# A minibinder on the strands and loops of EsV-1-124

The surface that this binder covered on EsV-1-124 was a stretch of beta strand, a neighboring hydrophobic patch and the loops on either side. All structures and binding changes here were computed from modelled interfaces, and none was measured.

The target sequence: MSISCDSIVTSRVTSATSSIQIGLFTWPSTTPPAGSVLKTDGLGNLTFEVPNVHTAVDTASSAYAISTSDDIVAVAGSLDTTLTLPDPSAKVTGDMIVIVKEGGGENSVTVVPFGTELLSGGSSVVLSQPYGSFKIYTNGTDWFALF

The starting binder, 65 residues long: QTLLERYSPDFGLPLLENPMKKTGATLIYYNAPPKYGYNKVVYDDKEDKFFVKENGKLVEIPPPQ

The predicted pose of the binder on its target:
Amino acid sequence: MSISCDSIVTSRVTSATSSIQIGLFTWPSTTPPAGSVLKTDGLGNLTFEVPNVHTAVDTASSAYAISTSDDIVAVAGSLDTTLTLPDPSAKVTGDMIVIVKEGGGENSVTVVPFGTELLSGGSSVVLSQPYGSFKIYTNGTDWFALF
Amino acid sequence: QTLLERYSPDFGLPLLENPMKKTGATLIYYNAPPKYGYNKVVYDDKEDKFFVKENGKLVEIPPPQ
Repeated sequence: MSISCDSIVTSRVTSATSSIQIGLFTWPSTTPPAGSVLKTDGLGNLTFEVPNVHTAVDTASSAYAISTSDDIVAVAGSLDTTLTLPDPSAKVTGDMIVIVKEGGGENSVTVVPFGTELLSGGSSVVLSQPYGSFKIYTNGTDWFALF
Repeated sequence: QTLLERYSPDFGLPLLENPMKKTGATLIYYNAPPKYGYNKVVYDDKEDKFFVKENGKLVEIPPPQ
């Protein structure tokens, strides 16, 4: 049974067993962490996402594959470290990834593309400066470092 | 002796290094010493030359004094 009306005035809309649809959107049914942002997935669902995800690379590891959900990728260890960027077609165009050394060592942090695409016209970007950082984004095809 | 070897004591550690695919050169970016009037300089390790970015393009400059 469906109800057709101009408006509904209520303090609560709940479903005990499933998510709720309001308009064209399926609404999230779980309580998100504080500070989460409501976002569309482009497929008719609203989801909560934690913004500004800080990811610390394991100090015992010399390699890390950056996830599309990473926002700040931090290297605090002393190992020369290679960071591999995600598929540029899977990242939202214009979203930034911050690469940062959270340590005083002169170890290199080498950022490489996912595949054969370019990174600022080249094959990699190497960050060696203690406490150095830069931002990086994609246009859907190639990567570009801002520094 | 390269220009970088001659002048590297003035620059400290590179900000970033970017090996260019088309030319095979590595572009090495440095903070400029305060007295030179530039914020950043670029060294091309294949050409053995310094550059600055002006109007969206790299312009060769003489080595820092």

At the outset, the binder's first strand paired with the target's, through backbone hydrogen bonds from binder E17 to target V126 and from binder P19 to target S123. Binder L13 and K21 touched the flanking loops, while binder L16, Y29 and K40 met target F147. Every replacement was made in the binder, each time on the best design so far.

## 1. L16M

With L16M in place, the binder was predicted to underperform the starting design. L16, on the first strand, had nestled against target V125, L127, F134 and F147. The methionine variant could not be placed reliably, so its contacts were unknown. Methionine is also hydrophobic, but its flexible, unbranched chain may have suited this patch less well.

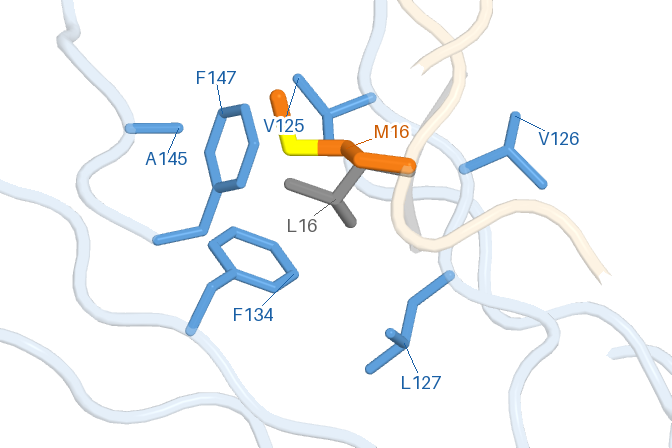
L16M near target V125, L127, F134 and F147, with the old side chain gray, the new one orange and target residues blue. These views use one predicted model apiece and draw its polar contacts as dashes; the text goes by what most predictions agree on, which may be fewer bonds.

## 2. E17Y

For E17Y, the computation gave weaker binding. Binder E17 had bonded to target V126 through its backbone, which tyrosine could in principle also do. No dependable binding position emerged, and the contacts did not explain the loss.

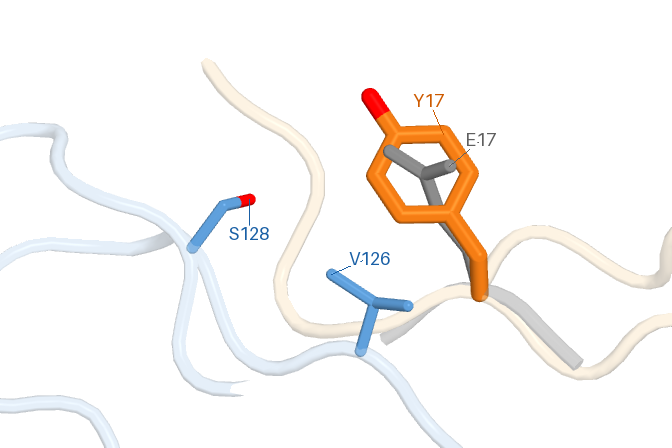
E17Y beside target V126 and S128.

## 3. N18F

The N18F form was predicted to grip the target more tightly, and it became the best design so far. On the first strand, N18 had touched target V125 and hydrogen-bonded to the backbone of L119 and S124. Phenylalanine gave up those bonds and lay against target S120, V125, A145 and F147. Covering this largely nonpolar surface was apparently worth more. Elsewhere, binder M20 reached target G122, and binder K40 bonded to the backbone of F147.

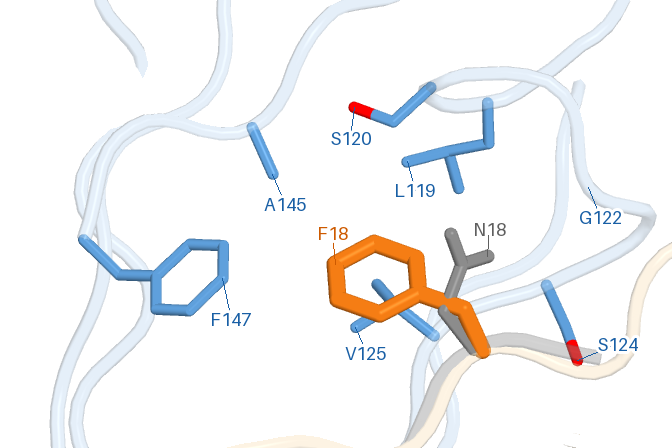
N18F among target L119, S120, S124, V125, A145 and F147.

## 4. L13N and L16F

With L13N and L16F in place, the modelled binder fell far short of the best design so far. Its position on the target was uncertain. Loop residue L13 had rested on target E106 and P130, and asparagine offered less nonpolar surface there. Phenylalanine may have crowded the patch that held L16. Either could have been responsible.

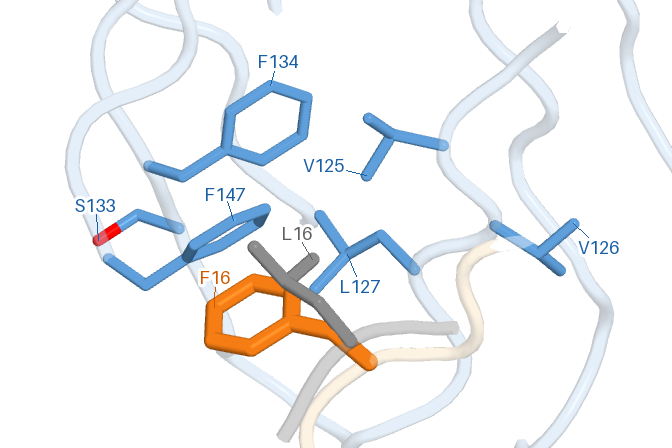
L16F near target V125, L127, F134 and F147.

## 5. L13W

Binding was computed to be tighter for L13W, which was carried forward alongside N18F. Tryptophan kept leucine's contacts with target E106 and P130 and added S128 and Q129, while binder L15 came to touch target F147. The broad indole ring probably helped by spanning more of this loop surface, since even polar residues offer carbon atoms for a ring to lie against.

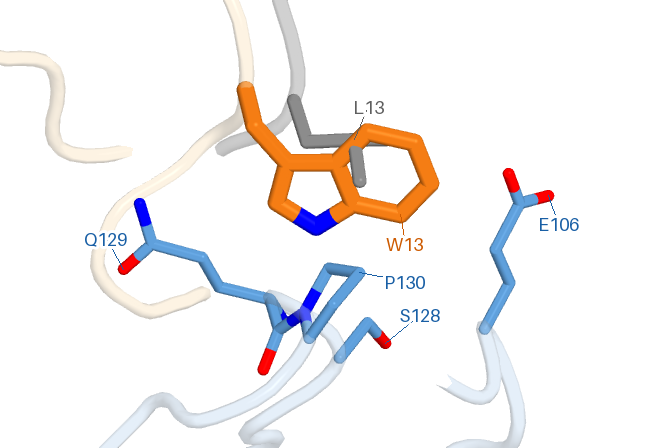
L13W against target E106, S128, Q129 and P130.

## 6. W13D

The W13D form was expected to hold the target far less tightly. The ring's contacts with target E106, S128, Q129 and P130 disappeared, and aspartate brought a negative charge close to that of E106. Lost coverage and charge repulsion probably both contributed.

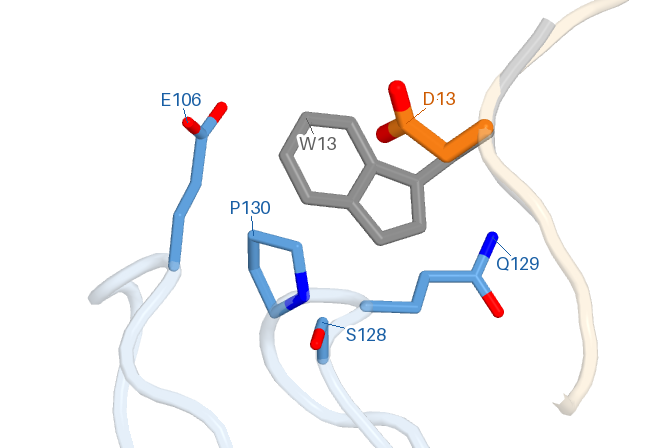
W13D near target E106, S128, Q129 and P130.

## 7. P14E and P19V

Carrying P14E and P19V, the binder did far worse in the prediction than the best design so far. Loop residue P14 had only grazed target Q129, while P19 had bonded through its backbone to target S123. The variant had no trustworthy placement. Removing prolines can loosen a chain, but neither replacement could be singled out.

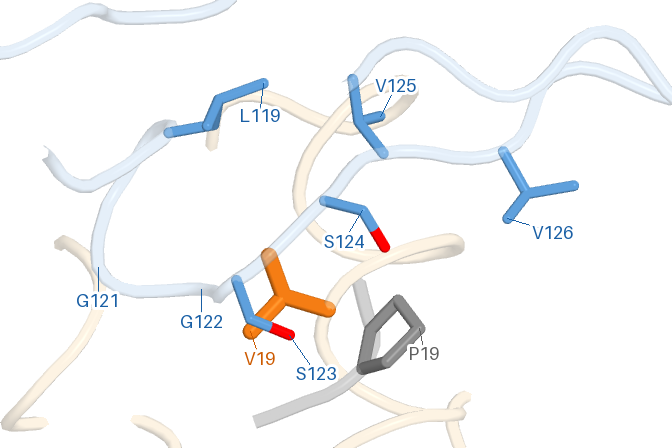
P19V near target S123, S124 and V126, with the variant laid onto the earlier design's pose.

## 8. W13R and F18L

The calculation gave much weaker binding for W13R with F18L, and left the binding position unresolved. Both aromatic rings were removed, W13 from target E106 and the S128 to P130 loop, and F18 from the surface around target V125 and F147. Arginine might in principle pair with E106, but any such benefit did not rescue the combination.

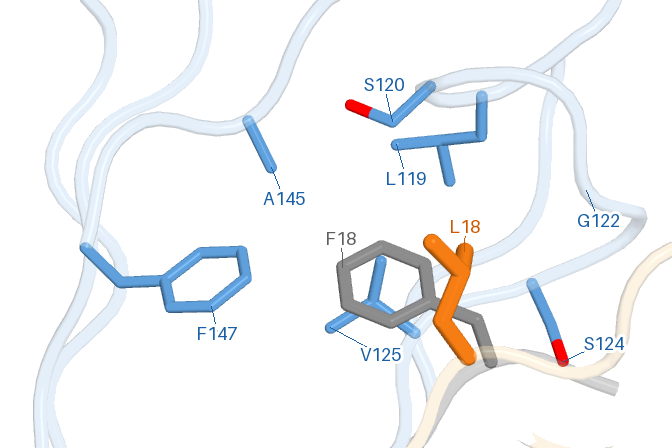
F18L near target S120, V125, A145 and F147.

## 9. Y29N

The Y29N form had a far weaker predicted grip. Y29, on the binder's second strand, had leaned on target F147, and asparagine still touched that residue, so the contacts alone did not explain the drop. A small amide may have been a poorer partner for the phenyl ring, or tyrosine may have supported the binder's own fold.

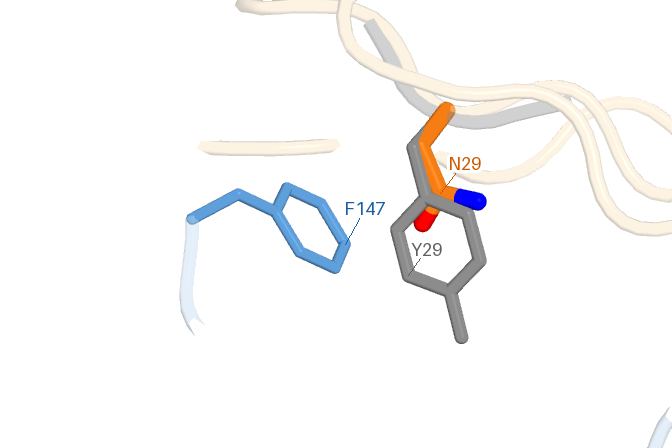
Y29N beside target F147.

## 10. F18M and K40M

With F18M and K40M in place, the binder was computed to trail the best design so far by a wide margin. M18 kept target V125 and F147 but lost S120 and A145. On the third strand, M40 could not reproduce lysine's hydrogen bond to the F147 backbone and only brushed that residue. Binder P19 also lost a bond to target S123, and binder M20 left G122. The cost could not be divided between the replacements.

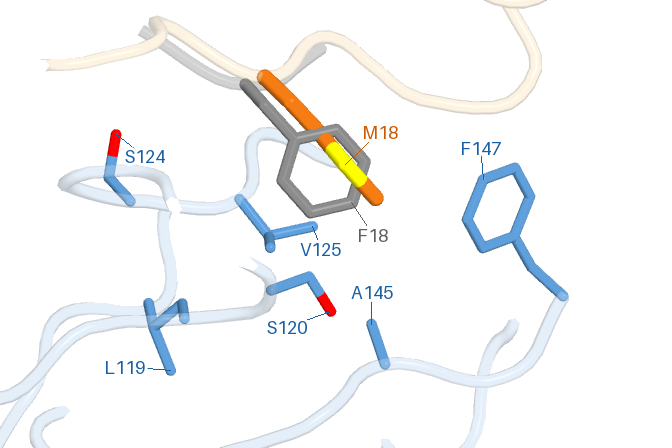
F18M near target S120, V125, A145 and F147.

## 11. P19K and P62N

For P19K with P62N, the prediction was tighter binding, and both joined the best design so far. K19 kept the backbone bonding to target S123 and added a backbone bond with S124. Unlike proline, lysine has a backbone NH to donate, which may have improved the strand pairing. Binder F18 also gained target L119, while binder M20 lost G122. Position 62, in a loop, made no lasting target contact before or after, though an indirect contribution could not be excluded.

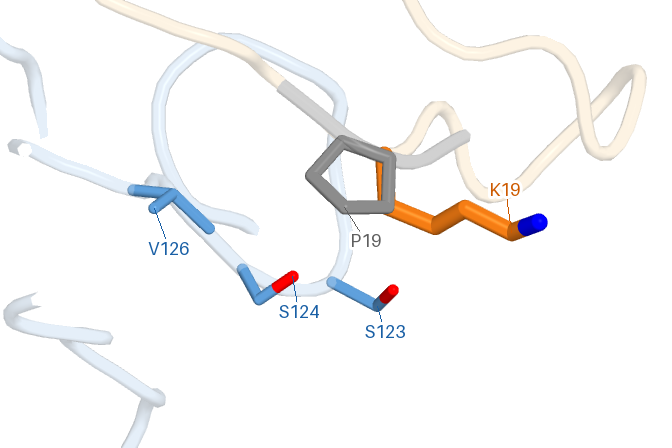
P19K alongside target S123, S124 and V126.

## 12. W13I

The W13I form was modelled as gripping the target much less tightly. Isoleucine touched only target Q129, giving up E106, S128 and P130. Binder L15 and F18 lost their contacts with target F147 and L119, respectively, and binder K40 lost its bond to F147. Hydrophobicity alone seemed insufficient here, and the wider losses suggested that tryptophan helped seat the whole strand.

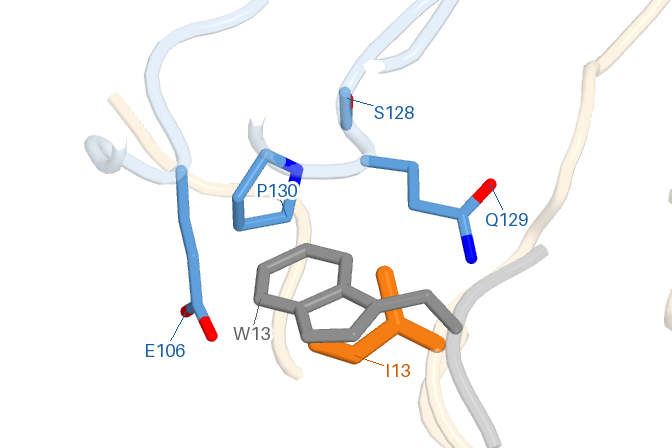
W13I near target E106, S128, Q129 and P130.

## 13. F18K

Once F18K was in place, predicted performance dropped far below the best design so far. Lysine touched target S120 and bonded to its backbone, but abandoned L119, V125, A145 and F147. Binder L15 also left target F147, and binder M20 left G121. As with the original asparagine, hydrogen bonding seemed a poor substitute for a ring covering this surface.

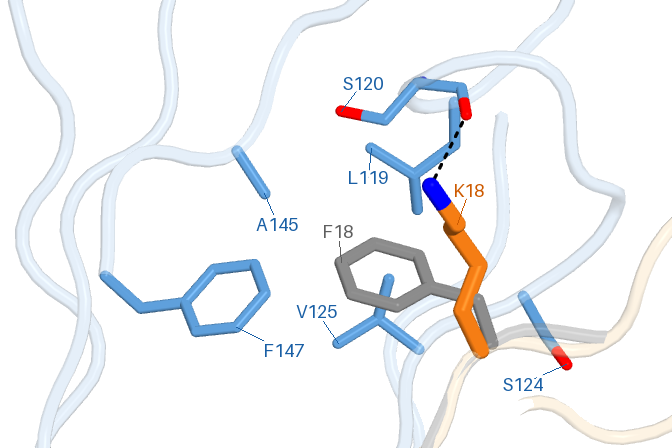
F18K near target L119, S120, V125, A145 and F147.

## 14. L16I and F18T

Computed binding was far weaker for L16I with F18T, and no reliable arrangement of the complex was found. L16 and F18 had both rested on target V125 and F147. Isoleucine branches closer to the backbone than leucine, and threonine is much smaller and more polar than phenylalanine. Both generally suit strands, but either may have spoiled the fit.

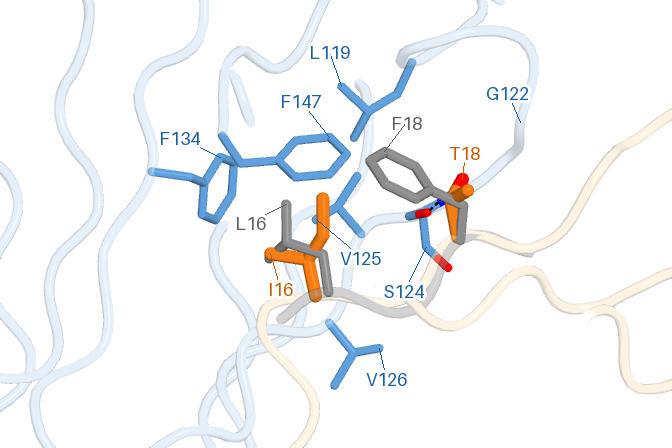
L16I and F18T near target L119, V125, F134 and F147.

## 15. W13F and F18Y

The form with W13F and F18Y was predicted to hold on far less tightly, and it could not be positioned with any certainty. Phenylalanine offered a smaller ring to the loop around target P130, while tyrosine added a hydroxyl to the ring that had met target V125 and A145. Keeping both positions aromatic was not enough, although the responsible change remained unknown.

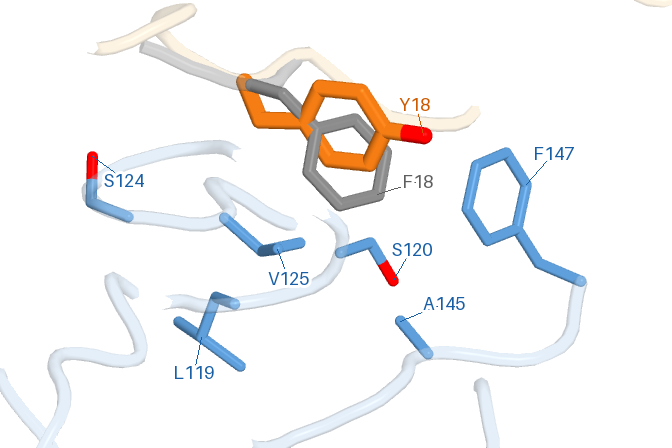
F18Y near target L119, S120, V125, A145 and F147.

## 16. F18L

With F18L alone, the binder was expected to underperform the best design so far by a large margin. Leucine retained only target S120, losing L119, V125, A145 and F147, and binder L15 slipped off F147 too. This isolated a replacement previously paired with W13R. A smaller hydrophobic side chain apparently lacked the reach and flat face of phenylalanine.

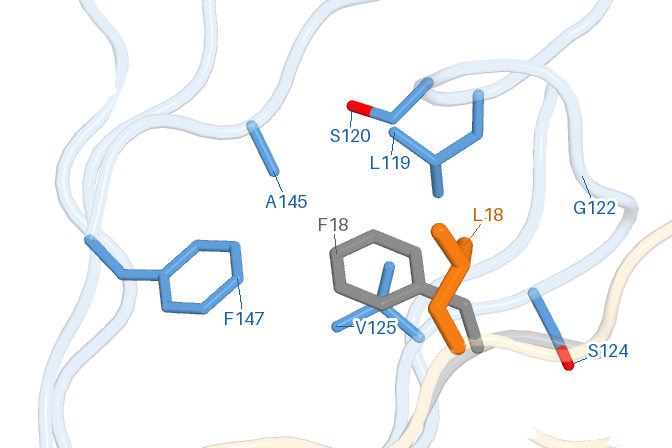
F18L among target L119, S120, V125, A145 and F147.

## 17. W13S and K19M

For W13S with K19M, computed binding was much weaker, with no credible placement on the target. Serine was too small to span target E106 and the S128 to P130 loop as tryptophan had. Methionine could in principle keep lysine's backbone bonds to target S123 and S124. That made W13S the likelier cause, though it was not tested alone.

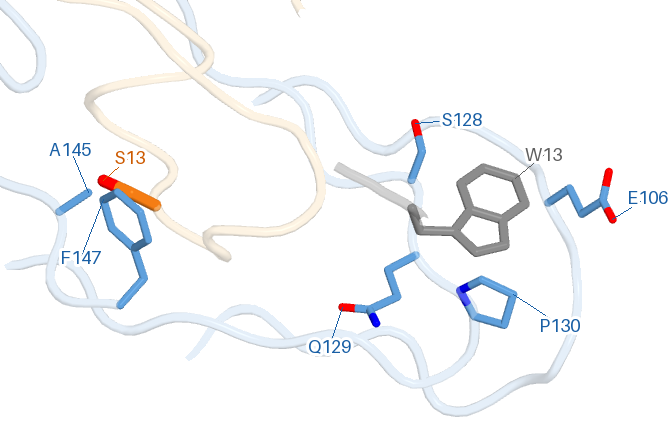
W13S near target E106, S128, Q129 and P130, with the variant laid onto the earlier design's pose.

## The final design and what the predictions favor

The best design overall came from variant 11 and carried L13W, N18F, P19K and P62N. It was predicted to bind far better than the start, with a confidently modelled interface.

Its sequence: QTLLERYSPDFGWPLLEFKMKKTGATLIYYNAPPKYGYNKVVYDDKEDKFFVKENGKLVEINPPQ

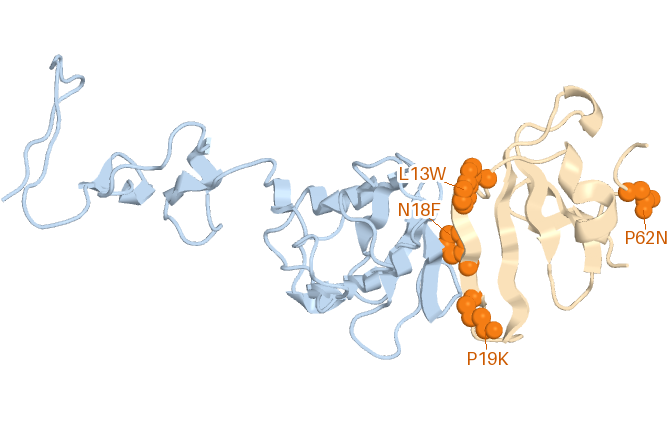
The whole final complex, with the target pale blue, the binder pale orange and the side chains that differ from the start as orange spheres.

The predictions favored a binder strand paired with the target's and held by well-fitted hydrophobic side chains. Binder E17 and K19 supplied backbone bonds to target V126, S123 and S124, and binder M20 and K21 continued along the loop around target G121. A backbone NH at position 19 looked useful, although lysine's gain came only together with P62N.

Among the side chains tried, the predictions preferred tryptophan at binder position 13, across target E106 and S128 to P130, and phenylalanine at 18, against target L119, S120, V125, A145 and F147. They also favored keeping leucine at 16 for target V125, L127, F134 and F147, and tyrosine at 29 beside F147. Binder L15 and K40 completed the cluster around F147, with lysine bonding to its backbone.

They argued against smaller or polar residues at 13 and 18, a negative charge near target E106, and the replacements L16M, E17Y and Y29N. Even chemically similar replacements often lowered predicted binding, which suggested that side-chain shape mattered on this surface as well as hydrophobicity.